Nanobody mutations against an ApaG domain from Opitutae

The target is an ApaG domain from Opitutae, possibly one part of a larger protein. Its site spans several β-strands and adjoining loops, mixing hydrophobic and charged side chains. The binder is a 118-residue nanobody, numbered sequentially along its chain. Nothing here is measured: all structures and effects on binding are computed.

Target sequence: MDEQGARSKPSPEGLFVTLDDLKYSYNPIHAPADKPHLFAYHLTIHNHAETSVTILARKWILEYEDGKMDVFEGDKVIGRTPELTPGQSFSYTSFHLVPGNAHARGAFHGVDAEGALFSVVIPEFKMTIPGDAACN

Starting nanobody: QVKLEESGGGLVQAGGSLRLSCAASGSTSGIKNVGWFRQAPGKEREFVADIIVLIGVTYYADSVKGRFTIYRDNYKNTVYLQMNSLKPEDTAVYYCNAQTSSGGTDYWGQGTQVTVSS

Co-folded model of the target and the binder:
Amino acid sequence: MDEQGARSKPSPEGLFVTLDDLKYSYNPIHAPADKPHLFAYHLTIHNHAETSVTILARKWILEYEDGKMDVFEGDKVIGRTPELTPGQSFSYTSFHLVPGNAHARGAFHGVDAEGALFSVVIPEFKMTIPGDAACN
Amino acid sequence: QVKLEESGGGLVQAGGSLRLSCAASGSTSGIKNVGWFRQAPGKEREFVADIIVLIGVTYYADSVKGRFTIYRDNYKNTVYLQMNSLKPEDTAVYYCNAQTSSGGTDYWGQGTQVTVSS
Repeated sequence: MDEQGARSKPSPEGLFVTLDDLKYSYNPIHAPADKPHLFAYHLTIHNHAETSVTILARKWILEYEDGKMDVFEGDKVIGRTPELTPGQSFSYTSFHLVPGNAHARGAFHGVDAEGALFSVVIPEFKMTIPGDAACN
Repeated sequence: QVKLEESGGGLVQAGGSLRLSCAASGSTSGIKNVGWFRQAPGKEREFVADIIVLIGVTYYADSVKGRFTIYRDNYKNTVYLQMNSLKPEDTAVYYCNAQTSSGGTDYWGQGTQVTVSS
């Protein structure tokens, strides 16, 4: 990975994220005028490691077809900082609003049982506006 | 730029009900989720409930699940917390919180006191 930030802090072995579902809807009435396309995603954070972890924050990068990017960072995951003991999982649904087709990358940030900070990568996914939904 | 105004707190008997309101104003189109946190004296602030506003998905702390319901009124930019079967342990200052879909700080209300007497 070319620039910076890639693999800056390894996660505990066995901690990983899955994208469980991705659904499109069009919401020009309640979404910002320039970002009417909604992609709802369902993620699960799996702790198959032997130590507990606490998820504290997330970062998203949305890259569009013209090369522009939106970056989102923030504390907590849906207002929570879940602690995952060995074998536990945490699932949630949220969304991205986009002006057009996009490629999503992201990570969660947390602290392990020894207090060390880590990042765990979210599987990259494409948000492609369906052809029939694009019949504006 | 987002302003949150809480209301609906007060004194109620155990087993009773209250409805808290969080009215949002300002640049509200970027709000991703609105939720409630509470803080009792001498304790850490804890998560209560959250709603992802555009998709209607809700999340609850285990301690309130089944008793509290969060829902929204998009026409008024208001999120409600219906609190039923209240217990003395629910006594706290309740804070509304809003998170945006773009990078930025959380917005917090000033809090509203809920007191549940036995």

At the start, the binder's CDR2 residues I52, L54 and I55 gather around target F95, as does K32 of CDR1. Binder V57 rests on target T93, Y59 on I78 and Y92, and framework F47 on R80. Each design mutates the incumbent, the best design so far, which is initially this nanobody.

Design 1. Per the prediction, S to T at position 29, S to L at 101 and G to R at 103 together appear to compromise binding. In CDR1, S29 has no stable target contact, while in CDR3, S101 grazes target F72 and G103 grazes F72 and E73. The variant cannot be placed reliably. Bulkier CDR3 side chains may crowd this edge, but the mutations cannot be separated, and all are dropped.

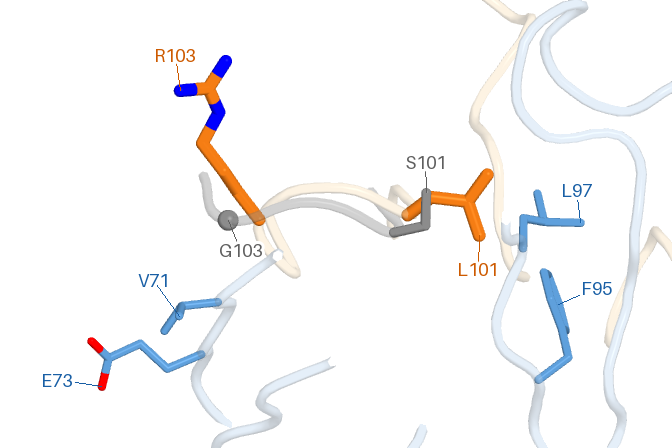
Binder S101L and G103R near target E73, F95 and L97, with old side chains gray, new ones orange and target residues blue. Here and below, any dashes link polar atoms that lie close in one sampled model; the text follows the consensus of the predictions, so the two can differ.

Design 2. Against the incumbent, S to A at position 101, S to T at 102 and G to S at 103 likely tie on binding. Binder A101 loses the faint touch on target F72, T102 now packs against that ring, and S103 brushes R58, E73 and G74. These small substitutions seem tolerated, and the incumbent stays.

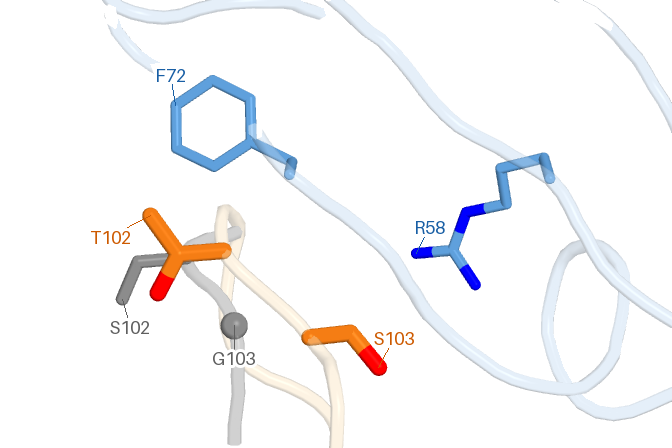
Binder G103S and S102T near target R58 and F72, with the old binder overlaid on the new pose.

Design 3. G to R at position 30 with G to S at 103 makes for a much worse predicted binder. The original G30, in CDR1, has no lasting contact, and G103 only skims target F72 and E73. No dependable pose emerges, so contacts do not explain the loss. Neither mutation is kept.

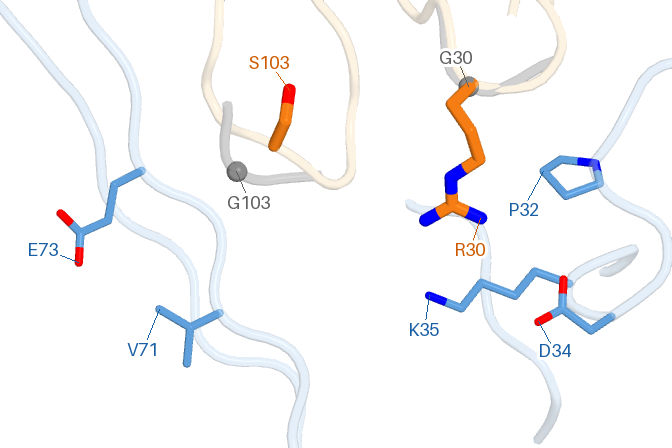
Binder G103S and G30R overlaid on the earlier pose, near target P32, D34, K35 and E73.

Design 4. G to T at position 103, alone, is predicted to weaken binding. The glycine's light contact with target F72 and E73 gives way to an uncertain pose. Threonine branches next to the backbone and may restrict a CDR3 shape that glycine permits. It is discarded.

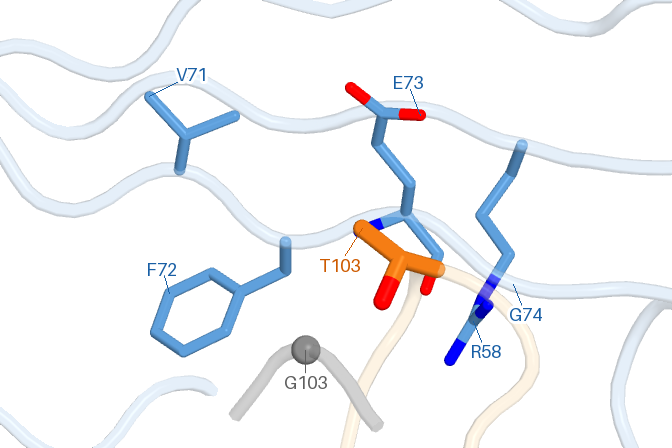
Binder G103T overlaid on the earlier pose, near target R58, F72, E73 and G74.

Design 5. Against the incumbent, G to M at position 103 likely loses on binding, again without a reliable pose. Methionine is unbranched, so branching cannot be the whole story. With R, T and M all in losing designs, room beside target F72 and E73 may be limited. The incumbent stays.

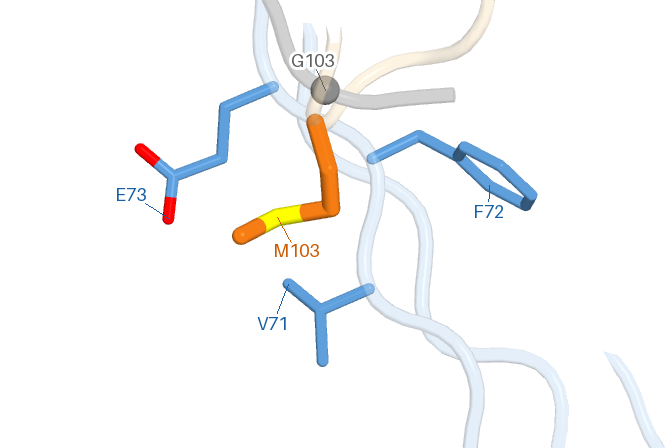
Binder G103M overlaid on the earlier pose, near target V71, F72 and E73.

Design 6. Combining Y to F at position 59, S to N at 102 and G to T at 104 makes for a much worse binder in the prediction. Binder Y59 lies against target I78 and Y92 and hydrogen-bonds to the T93 backbone, while S102 and G104 just reach F72 and E73, respectively. The new pose is unresolved. Phenylalanine lacks the hydroxyl for that bond, a plausible cost, though the CDR3 mutations may contribute. All are dropped.

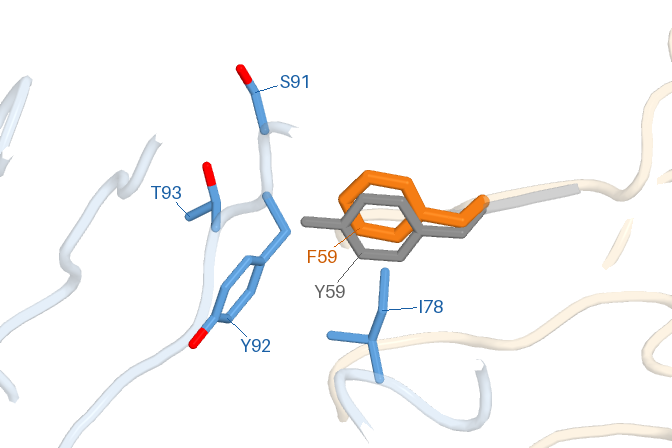
Binder Y59F overlaid on the earlier pose, near target I78, Y92 and T93.

Design 7. Per the prediction, G to R at position 30 with I to L at 52 appears to boost binding. Where glycine made no steady contact, binder R30 packs on target P32 and forms a salt bridge with D34. L52 keeps isoleucine's contact with F95 and adds S94. The pose shifts, and binder G104 gains a backbone-to-backbone hydrogen bond with target E73. Since R30 also appears in the unsuccessful design 3, its value may depend on its companions. This design becomes the incumbent.

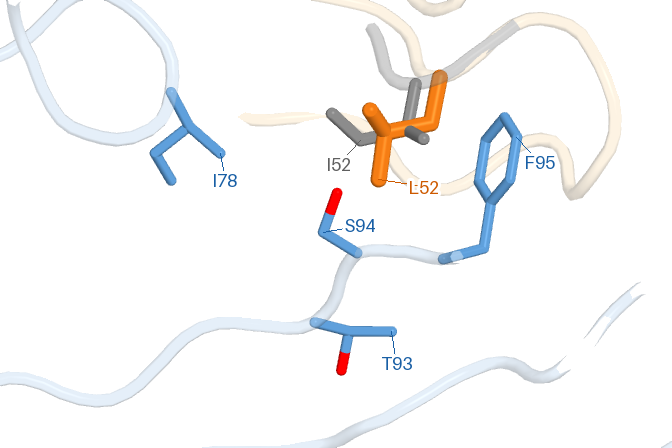
Binder I52L near target I78, T93, S94 and F95.

Design 8. Against the incumbent, L to P at position 54 with G to F at 104 likely loses heavily on binding. Binder L54 nestles among target H30, A31, L38, F95 and L97, and G104 holds the backbone bond to E73. The variant has no trustworthy pose. Proline, shorter and more rigid, could give up that packing and distort CDR2, but it is not tested alone. The pair is dropped.

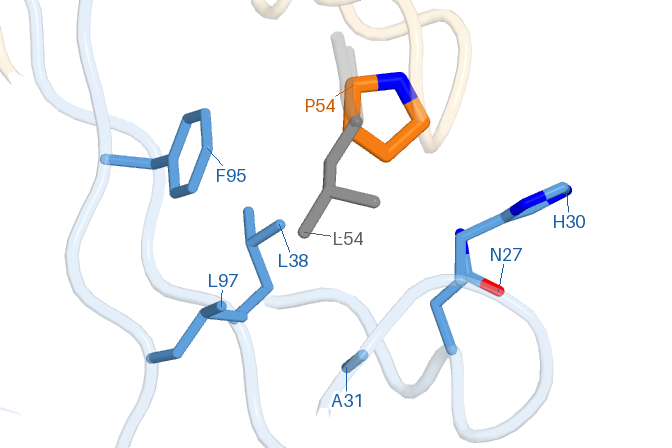
Binder L54P near target H30, A31, L38, F95 and L97.

Design 9. Y to F at position 59 with G to S at 103 makes for a much worse predicted binder. It cannot be placed with confidence, so the fate of the contacts at target I78, Y92 and T93 is unknown. The recurrence of F59 casts suspicion on the missing hydroxyl, although S103 has a mixed history too. The incumbent stays.

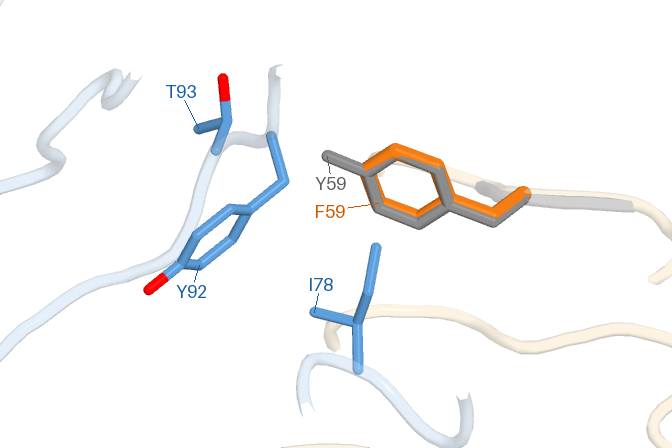
Binder Y59F overlaid on the earlier pose, beside target I78, Y92 and T93.

Design 10. Per the prediction, Q to E at position 99, G to S at 103 and G to F at 104 appear to strengthen binding. Binder Q99 only grazed target D75, whereas E99 forms a salt bridge with R58. F104 trades glycine's backbone bond for packing across R58, W60, F72, E73 and G74, and S103 still just brushes F72 and E73. Elsewhere, binder K32 loses its hydrogen bond to the target F95 backbone. Charge pairing and aromatic packing plausibly share the gain, which also points to P54 as the trouble in design 8. All three mutations carry forward in the new incumbent.

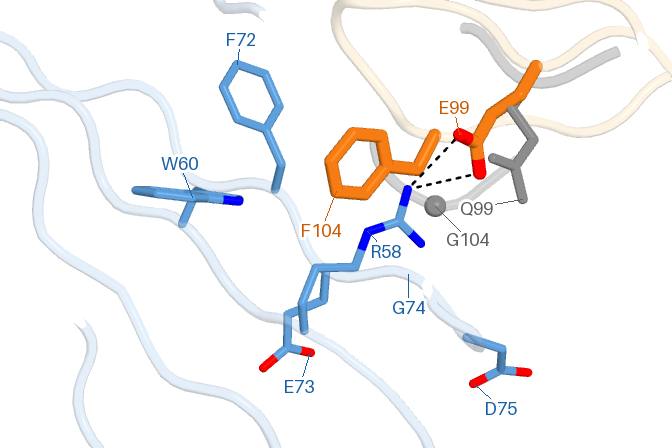
Binder G104F and Q99E near target R58, W60, F72, E73, G74 and D75.

Design 11. Against the incumbent, reverting L to I at position 52 likely loses by a wide margin on binding. Both isomers pack on target F95. Binder I55 gains contact with target A40, and F47 loses G79, changes too modest to explain the drop. Leucine's branching farther from the backbone may seat CDR2 better. This single mutation supports L52 in the present background, and it stays.

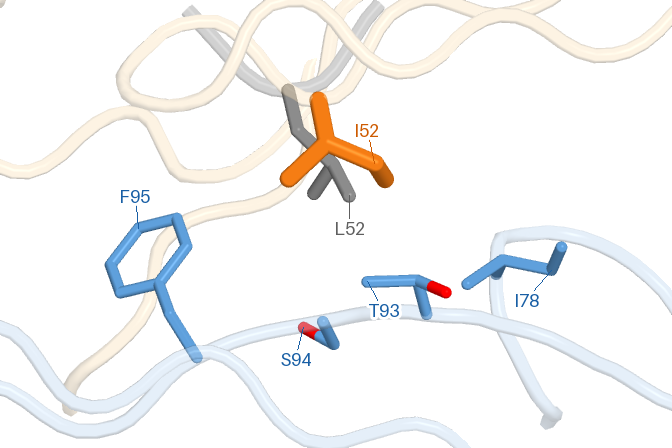
Binder L52I near target I78, T93, S94 and F95.

Design 12. K to T at position 32, I to M at 55 and Y to R at 59 make for a much worse binder in the prediction. All three original residues touch the target: K32 at S94 and F95, I55 at L38 and F95, and Y59 at I78, Y92 and T93. No reliable pose remains. Disturbing so much packing at once may be the cause, but no single mutation can be blamed, and none is kept.

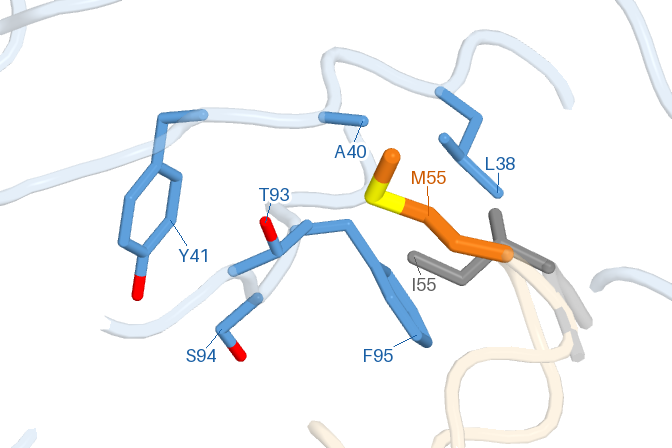
Binder I55M overlaid on the earlier pose, near target L38, A40, S94 and F95.

Design 13. Per the prediction, K to L at position 32 appears to boost binding. The binder's lysine packs on target F95 and hydrogen-bonds to S94, but holds a positive charge close to R58. Leucine retains the F95 contact and gives up both the bond and the charge. Relief of repulsion with preserved hydrophobic packing is the likely reason; the uncharged T32 in design 12 was smaller and came with other mutations. L32 joins the incumbent.

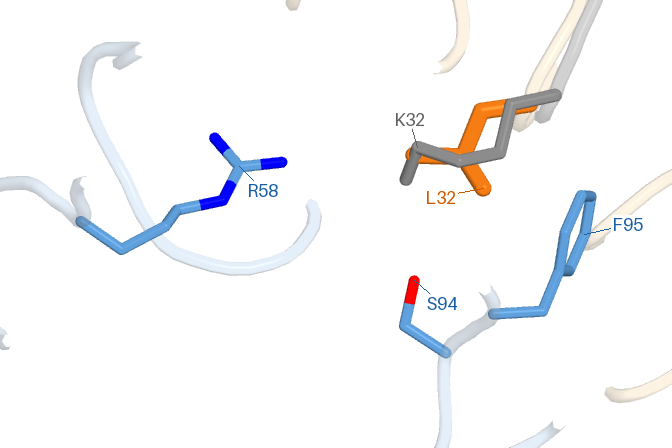
Binder K32L near target R58, S94 and F95.

Design 14. Against the incumbent, N to V at position 33, S to N at 101 and S to L at 102 likely lose badly on binding. The binder adopts a different pose. V33, in CDR1, packs on target T93 and F95, where asparagine only grazed I78. N101 exchanges a light touch on L97 for packing and a hydrogen bond to the backbone of H30, while L102 loses serine's faint contacts with K35, F72 and L97. The new contacts apparently do not make up for the rearrangement, and the set is dropped.

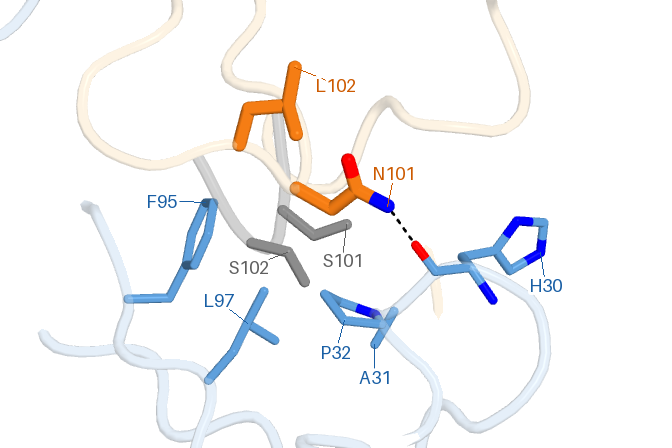
Binder S101N and S102L near target H30, P32, F95 and L97, with the old binder overlaid on the new pose.

Design 15. T to V at position 28 with S to T at 102 makes for an essentially unchanged predicted binder. Position 28, in CDR1, has no steady contact either way. Binder T102 still brushes target K35 and F72 but no longer L97. Both positions seem peripheral, and the incumbent stays.

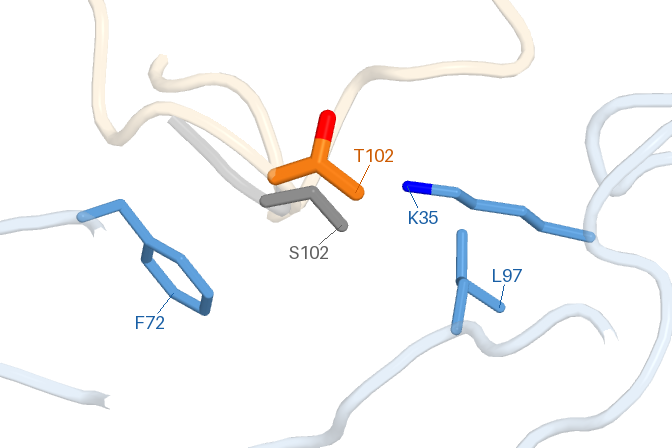
Binder S102T near target K35, F72 and L97.

The best overall is design 13, predicted to bind far better than the start, with a confidently modelled interface. It carries G to R at position 30, K to L at 32, I to L at 52, Q to E at 99, G to S at 103 and G to F at 104.

Final nanobody: QVKLEESGGGLVQAGGSLRLSCAASGSTSRILNVGWFRQAPGKEREFVADILVLIGVTYYADSVKGRFTIYRDNYKNTVYLQMNSLKPEDTAVYYCNAETSSSFTDYWGQGTQVTVSS

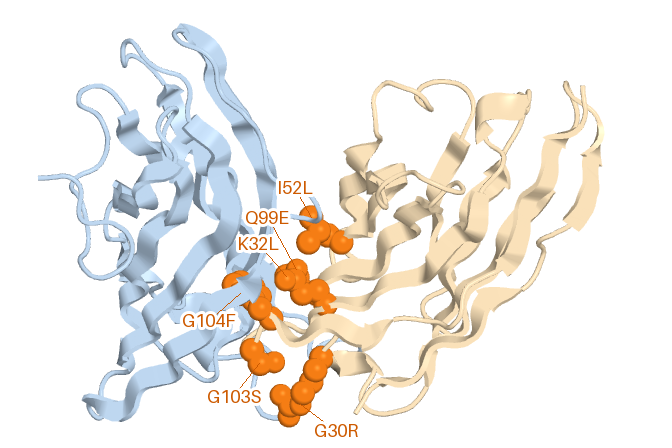
The final complex, with the target pale blue, the binder pale orange and side chains that differ from the start as orange spheres.

The predictions favor a hydrophobic cluster around target F95, built from binder L32, L52, L54 and I55, with the clearest evidence for leucine at 32 and 52. Binder Y59 anchors the neighboring patch at target I78, Y92 and T93, supported by V57, D50 and framework F37 and F47. At the flanks, the favored designs pair binder R30 with target D34 and E99 with R58, and lay the aromatic F104 across W60 and F72, though none of these is tested alone. The predictions argue against a positive charge at binder position 32, isoleucine at 52 and side chains larger than serine at 103. Less directly, they also disfavor proline at 54 and losing the tyrosine hydroxyl at 59.